Reshaping a minibinder against a Photobacterium YhcH/YjgK/YiaL protein

The target was a YhcH/YjgK/YiaL family protein from Photobacterium.

Target sequence: MIFGEIKQPLHALPMAFQKAITFINTHDMAQLENGRYEIDGDRMFANVMSFETQAAAAKQGEVHQQYIDFQYLISGEERIDVSLNLTDCIPATDYDHDNDFALVETMPNTSSLLLKPGMFLAIFPQQPHKPGCVVTTPMMIKKVVIKIHQQCLV

Starting binder: MERFFRVEGLSPREERLQRQFEQYLRSRLSDAEIAALLRKVARDPRYRAAADQSFRGMLALIEGNPRASPSELFDAAYTELLRRVRELEAQ

Modelled complex:
Amino acid sequence: MIFGEIKQPLHALPMAFQKAITFINTHDMAQLENGRYEIDGDRMFANVMSFETQAAAAKQGEVHQQYIDFQYLISGEERIDVSLNLTDCIPATDYDHDNDFALVETMPNTSSLLLKPGMFLAIFPQQPHKPGCVVTTPMMIKKVVIKIHQQCLV
Amino acid sequence: MERFFRVEGLSPREERLQRQFEQYLRSRLSDAEIAALLRKVARDPRYRAAADQSFRGMLALIEGNPRASPSELFDAAYTELLRRVRELEAQ
Repeated sequence: MIFGEIKQPLHALPMAFQKAITFINTHDMAQLENGRYEIDGDRMFANVMSFETQAAAAKQGEVHQQYIDFQYLISGEERIDVSLNLTDCIPATDYDHDNDFALVETMPNTSSLLLKPGMFLAIFPQQPHKPGCVVTTPMMIKKVVIKIHQQCLV
Repeated sequence: MERFFRVEGLSPREERLQRQFEQYLRSRLSDAEIAALLRKVARDPRYRAAADQSFRGMLALIEGNPRASPSELFDAAYTELLRRVRELEAQ
């Protein structure tokens, strides 16, 4: 996974991530309406969403097999709990191929990342994560998740 | 069988998401809260519409074959459901 700020020079990132960053930098993200935005057909698209954060203990983790999550915080504050691999996780569900996810029952050896507006987190396939967690108190956040098909890195 | 949603014309993928969102609601709400919400949905068309509209809002986020993270889809639909229910409770 890659944790960074949108305004830092990102010379070593794959071109697919530069394309995602360009989408963010060429839109007024604060004013952009919630919804789906196509960037490169099914290989790359953005989901702009607003929702209230919830306590990490009340949430389940998830993992993907096909798409990278390029997560960018537009407003508010968000905790994302992450694990680097599946070896230490207990699956809760079978993989849903149509929606590219599985739920995880436990995520041992987690790290907590605190996102502020302007920060991004790229999460690769096979990396369990629990987004949308409270930092201090429940609050409304606005974020974009850019789904990037892993073939875009080839 | 008690159901949160009565949305029709769903594809098999959308039906699966509806069931997963129902499971999400049951993981987030106490048994008492679940029972109260199901009673209101069963008895009051306004609460039924609030529930159905929150799920339809989630489906709009995946329109055109997107593969959004399920927790954020569910978080967004849940936030909207609670907002609509609170508005009805205030009337």

All structures and binding effects here were computed, not measured.

In round 1, G64R in the binder was expected to lower affinity sharply. The backbone of this helix 3 glycine had hydrogen-bonded to target R36, and the variant had no reliable docked structure. There may have been no room for a long, positive side chain beside another arginine. The starting design remained the reference.

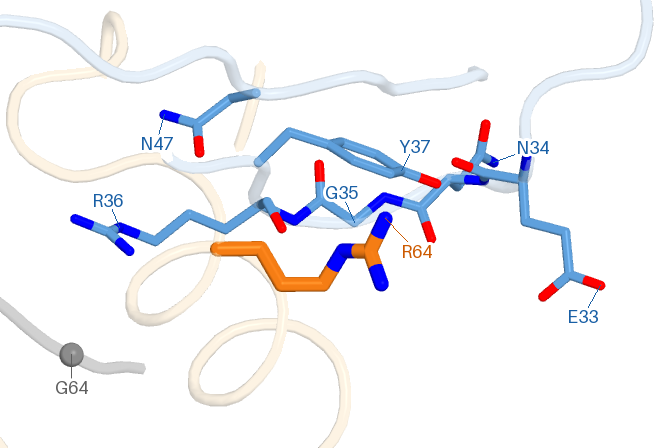
G64R overlaid on the earlier pose near target G35, R36 and N47, with the old side chain gray, the new one orange and target residues blue. Here and below, any dashes link polar atoms that lie close in one sampled model; only those that persist from model to model count as bonds in the text.

Round 2 tried A68S+D75G, and the variant was predicted to bind far worse. Loop residue A68 had rested on target N47, while D75 in helix 4 had touched target F51, hydrogen-bonded to Q54 and formed a salt bridge with K59. No convincing complex emerged, and either substitution could have been responsible.

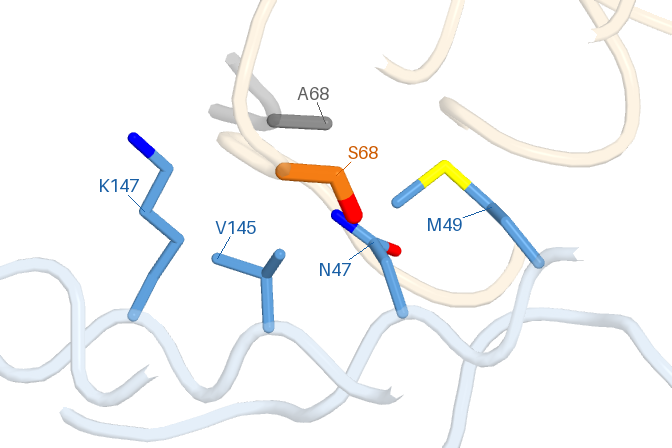
A68S overlaid on the earlier pose beside target N47, M49, V145 and K147.

The computed outcome of R28L+D75K in round 3 was a large loss of binding, again without a dependable pose. R28 in helix 1 had hydrogen-bonded to target Q54 and the A58 backbone, which leucine's side chain cannot do. Lysine at 75 may also have repelled target K59.

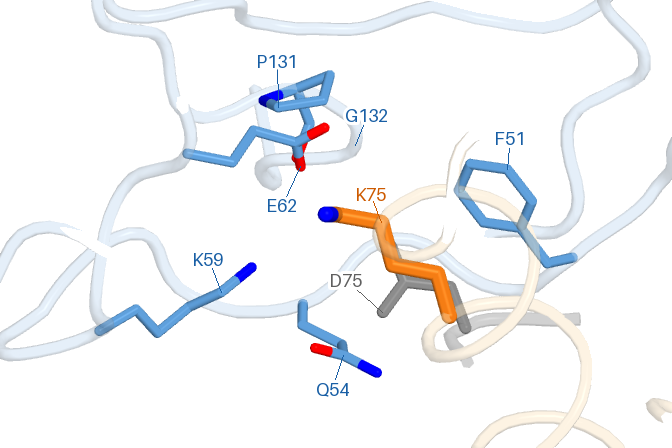
D75K with target F51, Q54, K59 and E62.

Owing to R13H+Y24L in round 4, the modelled complex weakened. Binder R13 had hydrogen-bonded to target N99 and the D98 backbone, whereas the shorter histidine only grazed D96 and N99. Leucine lost Y24's hydrogen bond to target Q54, so both substitutions cost helix 1 some polar contact.

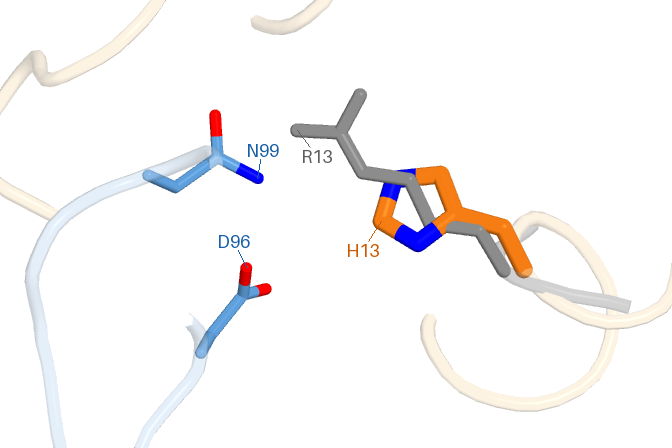
R13H near target D96 and N99, with the old binder overlaid on the new pose.

In round 5, N65S+E72L was expected to lower affinity. Serine in the binder's loop gained a hydrogen bond to target R36. Leucine kept E72's packing on target M49, F51, P131 and K143 but gave up the salt bridge to K143. That bridge may have been worth the glutamate's awkward proximity to target E62 and E78, though E72L was never tested alone.

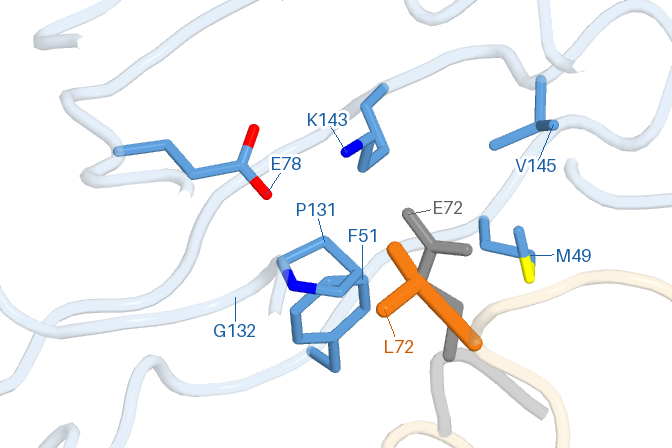
E72L among target M49, F51, E78, P131 and K143.

Round 6 brought R28Q+R67G, which was predicted to bind worse. Glutamine kept the hydrogen bond to the target's A58 backbone but not the one to Q54. Binder R67 had lain against target F45, Y67 and D100, and glycine left almost no contact there. Losing that surface, or loosening the loop, could have contributed.

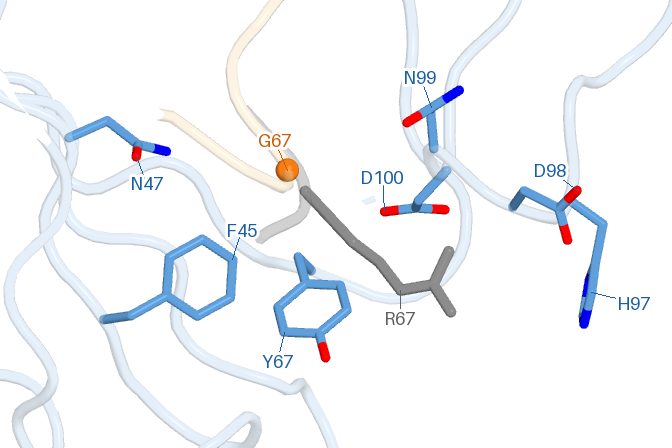
R67G with target F45, Y67, H97 and D100.

The predicted outcome of L17F+Q20E in round 7 was a steep loss of binding. Phenylalanine sat on target N99 much as leucine had. Q20, however, had hydrogen-bonded to target D96, and glutamate put two negative charges together. Repulsion was the likelier cause, although the pair was not separated.

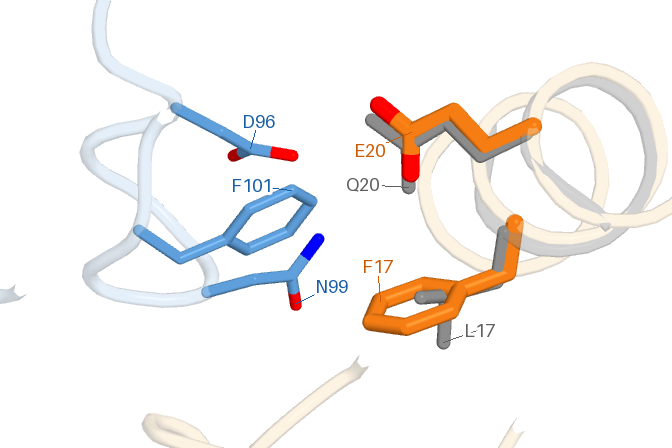
Q20E and L17F beside target D96, N99 and F101.

With R28V in round 8, the modelled complex strengthened, and this became the reference. Valine traded arginine's hydrogen bonds for simple packing against target Q54. Binder S27 picked up the bond to the target's A58 backbone, Q20 reached target L103, and R67 hydrogen-bonded to target Y67, while R16 lost both its salt bridges. The compact side chain may have let helix 1 settle differently. Arginine was evidently dispensable here, which cast suspicion on the partner substitutions in rounds 3 and 6.

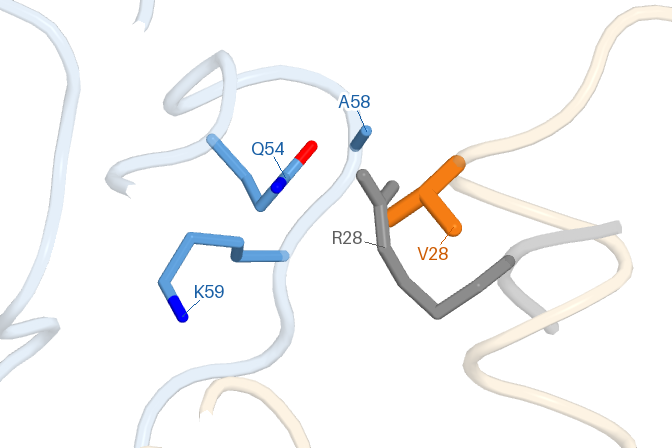
R28V next to target Q54, A58 and K59.

In round 9, P70H was expected to lower affinity. This proline near the start of helix 4 had nestled against target E62, F101 and L103. Histidine touched N99 and F101 instead, suggesting that the larger, more polar ring fitted the site poorly.

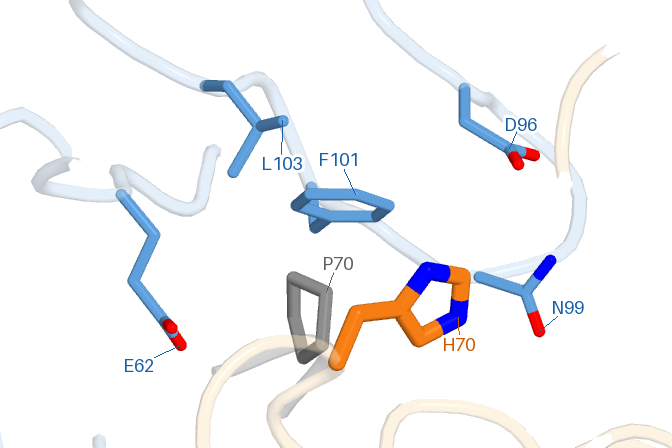
P70H with target E62, N99, F101 and L103.

Round 10's variant, S71P, was predicted to bind worse. Serine had hydrogen-bonded to target K59 and, through its backbone, to E62, while also touching P131. Proline merely leaned on E62. It has neither a hydroxyl nor a backbone NH, which probably explained the loss.

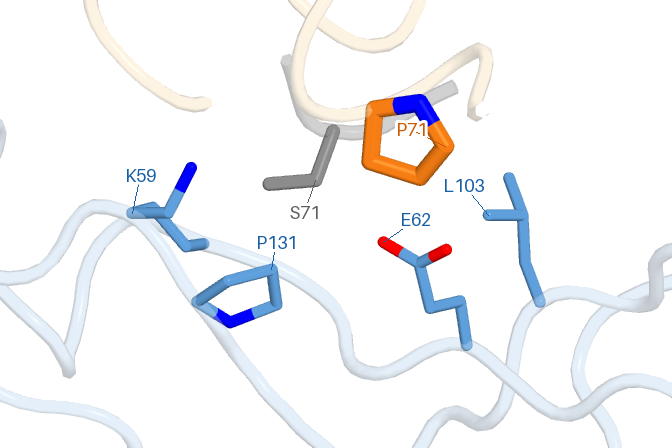
S71P with target K59, E62 and P131.

The computed outcome of L73R in round 11 was weaker binding. Leucine had only brushed target M49, and arginine found no lasting partner. The effect may have been indirect, since binder P70 lost target L103 and binder S71 lost K59 and P131.

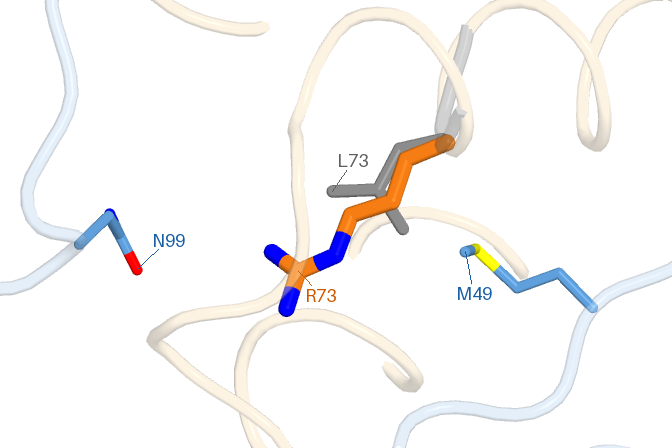
L73R near target M49 and N99.

Owing to Y24L+P66I in round 12, the modelled complex weakened greatly. Both original residues had by then been marginal contacts. L24 made no persistent contact, and I66 gained a backbone hydrogen bond to target R36, but binder R67 lost its hold on target F45 and Y67. Removing proline may have reshaped the loop, though Y24L could equally have mattered.

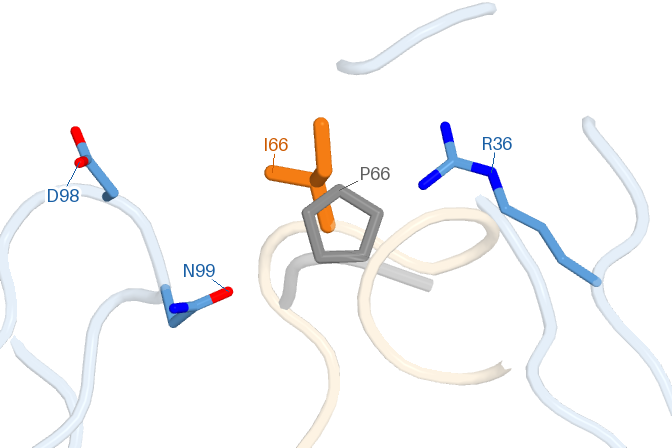
P66I near target R36, D98 and N99.

In round 13, R16Y was expected to lower affinity. Arginine had no stable target partner in the reference, and tyrosine just skimmed target T93, so direct contacts explained little. Elsewhere, the bonds between binder Q20 and target L103 and between binder R67 and target Y67 disappeared.

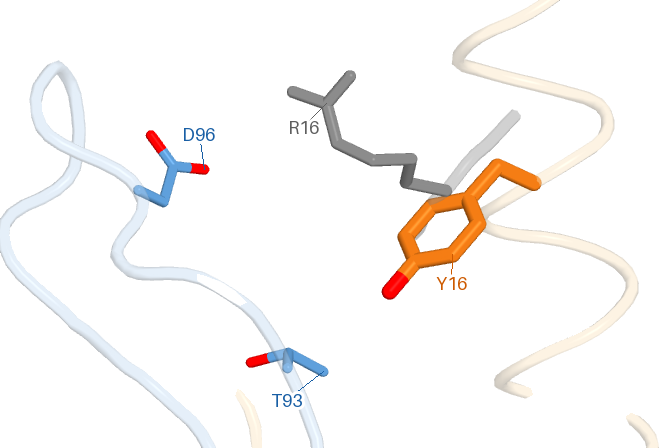
R16Y near target T93 and D96.

Round 14 tested D75N, which was predicted to bind far worse and yielded no trustworthy pose. Aspartate had packed on target F51 and paired with K59. Asparagine is nearly the same size but neutral, so charge appeared to be what mattered, consistent with the earlier glycine and lysine variants.

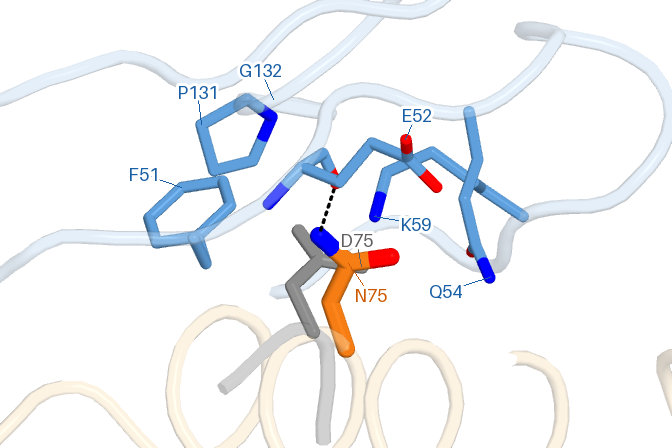
D75N with target F51, Q54 and K59.

The predicted outcome of L17R in round 15 was a gain in binding, making it the reference, with V28 retained. Arginine preserved leucine's packing on target F101 and added a hydrogen bond to N99. Binder R13, P66 and R67 also gained polar contacts with target D98 or N99. A long side chain with a polar tip seemed to suit this spot between an aromatic ring and a polar loop.

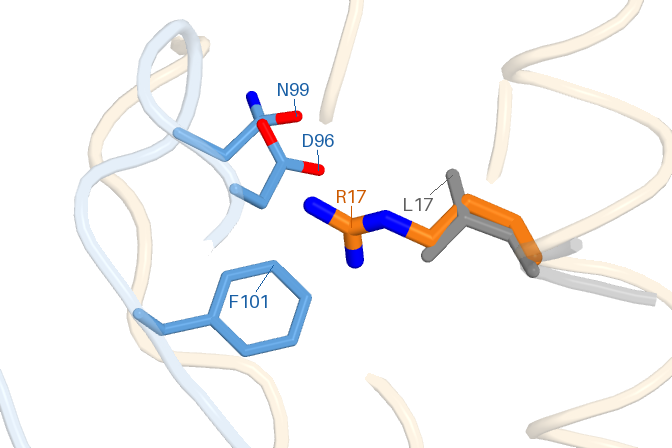
L17R beside target D96, N99 and F101.

With Y24H in round 16, the modelled complex weakened severely. Tyrosine had made only glancing contact with target Q54 and K59, and histidine kept none consistently. Binder R17 and P66 also lost their hydrogen bonds to target N99. Y24 may have helped position the binder's helices, which would fit both Y24L variants, but its own contacts did not account for so large a drop.

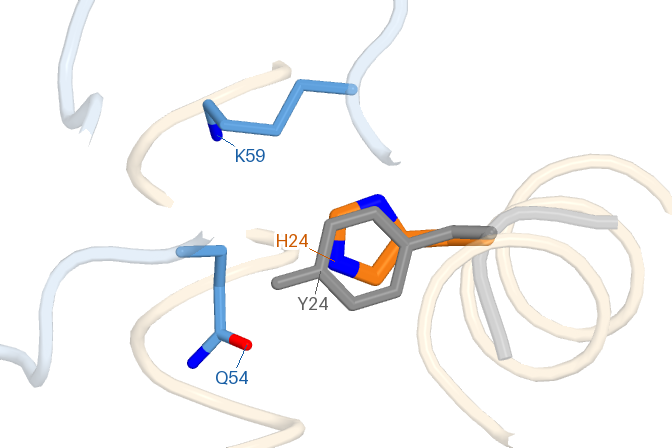
Y24H near target Q54 and K59.

In round 17, R17Y+Q20L was expected to raise affinity, and it became the reference. Tyrosine gave up the hydrogen bond to target N99 but packed on both N99 and F101. Leucine took over glutamine's contacts with target F101 and L103, and binder R16 regained its salt bridge to D96. Better covering of this hydrophobic patch was a plausible reason, though neither substitution could be credited alone.

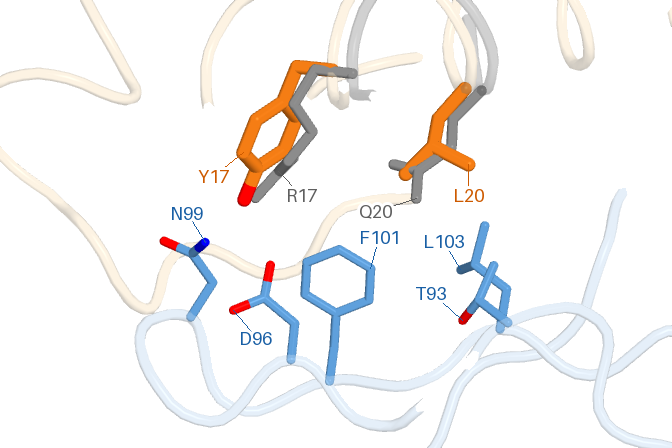
R17Y and Q20L with target D96, N99, F101 and L103.

That design was the best overall. It differed from the start by L17Y+Q20L+R28V and was predicted to bind far better, with a confidently modelled interface.

Final binder: MERFFRVEGLSPREERYQRLFEQYLRSVLSDAEIAALLRKVARDPRYRAAADQSFRGMLALIEGNPRASPSELFDAAYTELLRRVRELEAQ

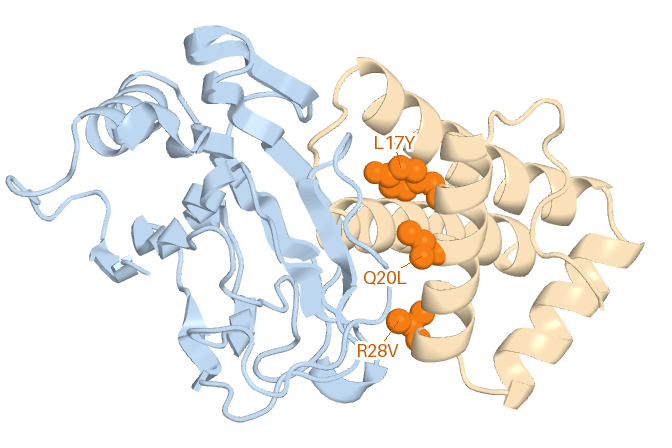
The whole final complex, with the target pale blue, the binder pale orange and side chains that differ from the start as orange spheres.

For this target, the predictions favored an interface carried by helix 4, the loop before it and helix 1. The clearest requirement was a negative charge on binder residue 75, facing target K59. Nearby, they favored compact P70 against target F101 and L103, and S71 hydrogen-bonding to target K59 and E62. Binder E72 paired with target K143, while Y78 and T79 covered target Q54, F51 and M140. The loop's P66 and R67 seemed worth keeping, on the weaker evidence of paired substitutions.

On helix 1, the predictions favored tyrosine at 17 together with leucine at 20 over the target's F101 patch, small hydrophobic valine at 28, and arginines at 13 and 16 toward target N99 and D96. They argued against neutralizing D75, putting arginine at 64 or, more tentatively, placing an acid at 20 beside target D96. They also discouraged treating light contacts as free to change, since replacing binder Y24 or L73 cost predicted affinity even though neither touched much of the target.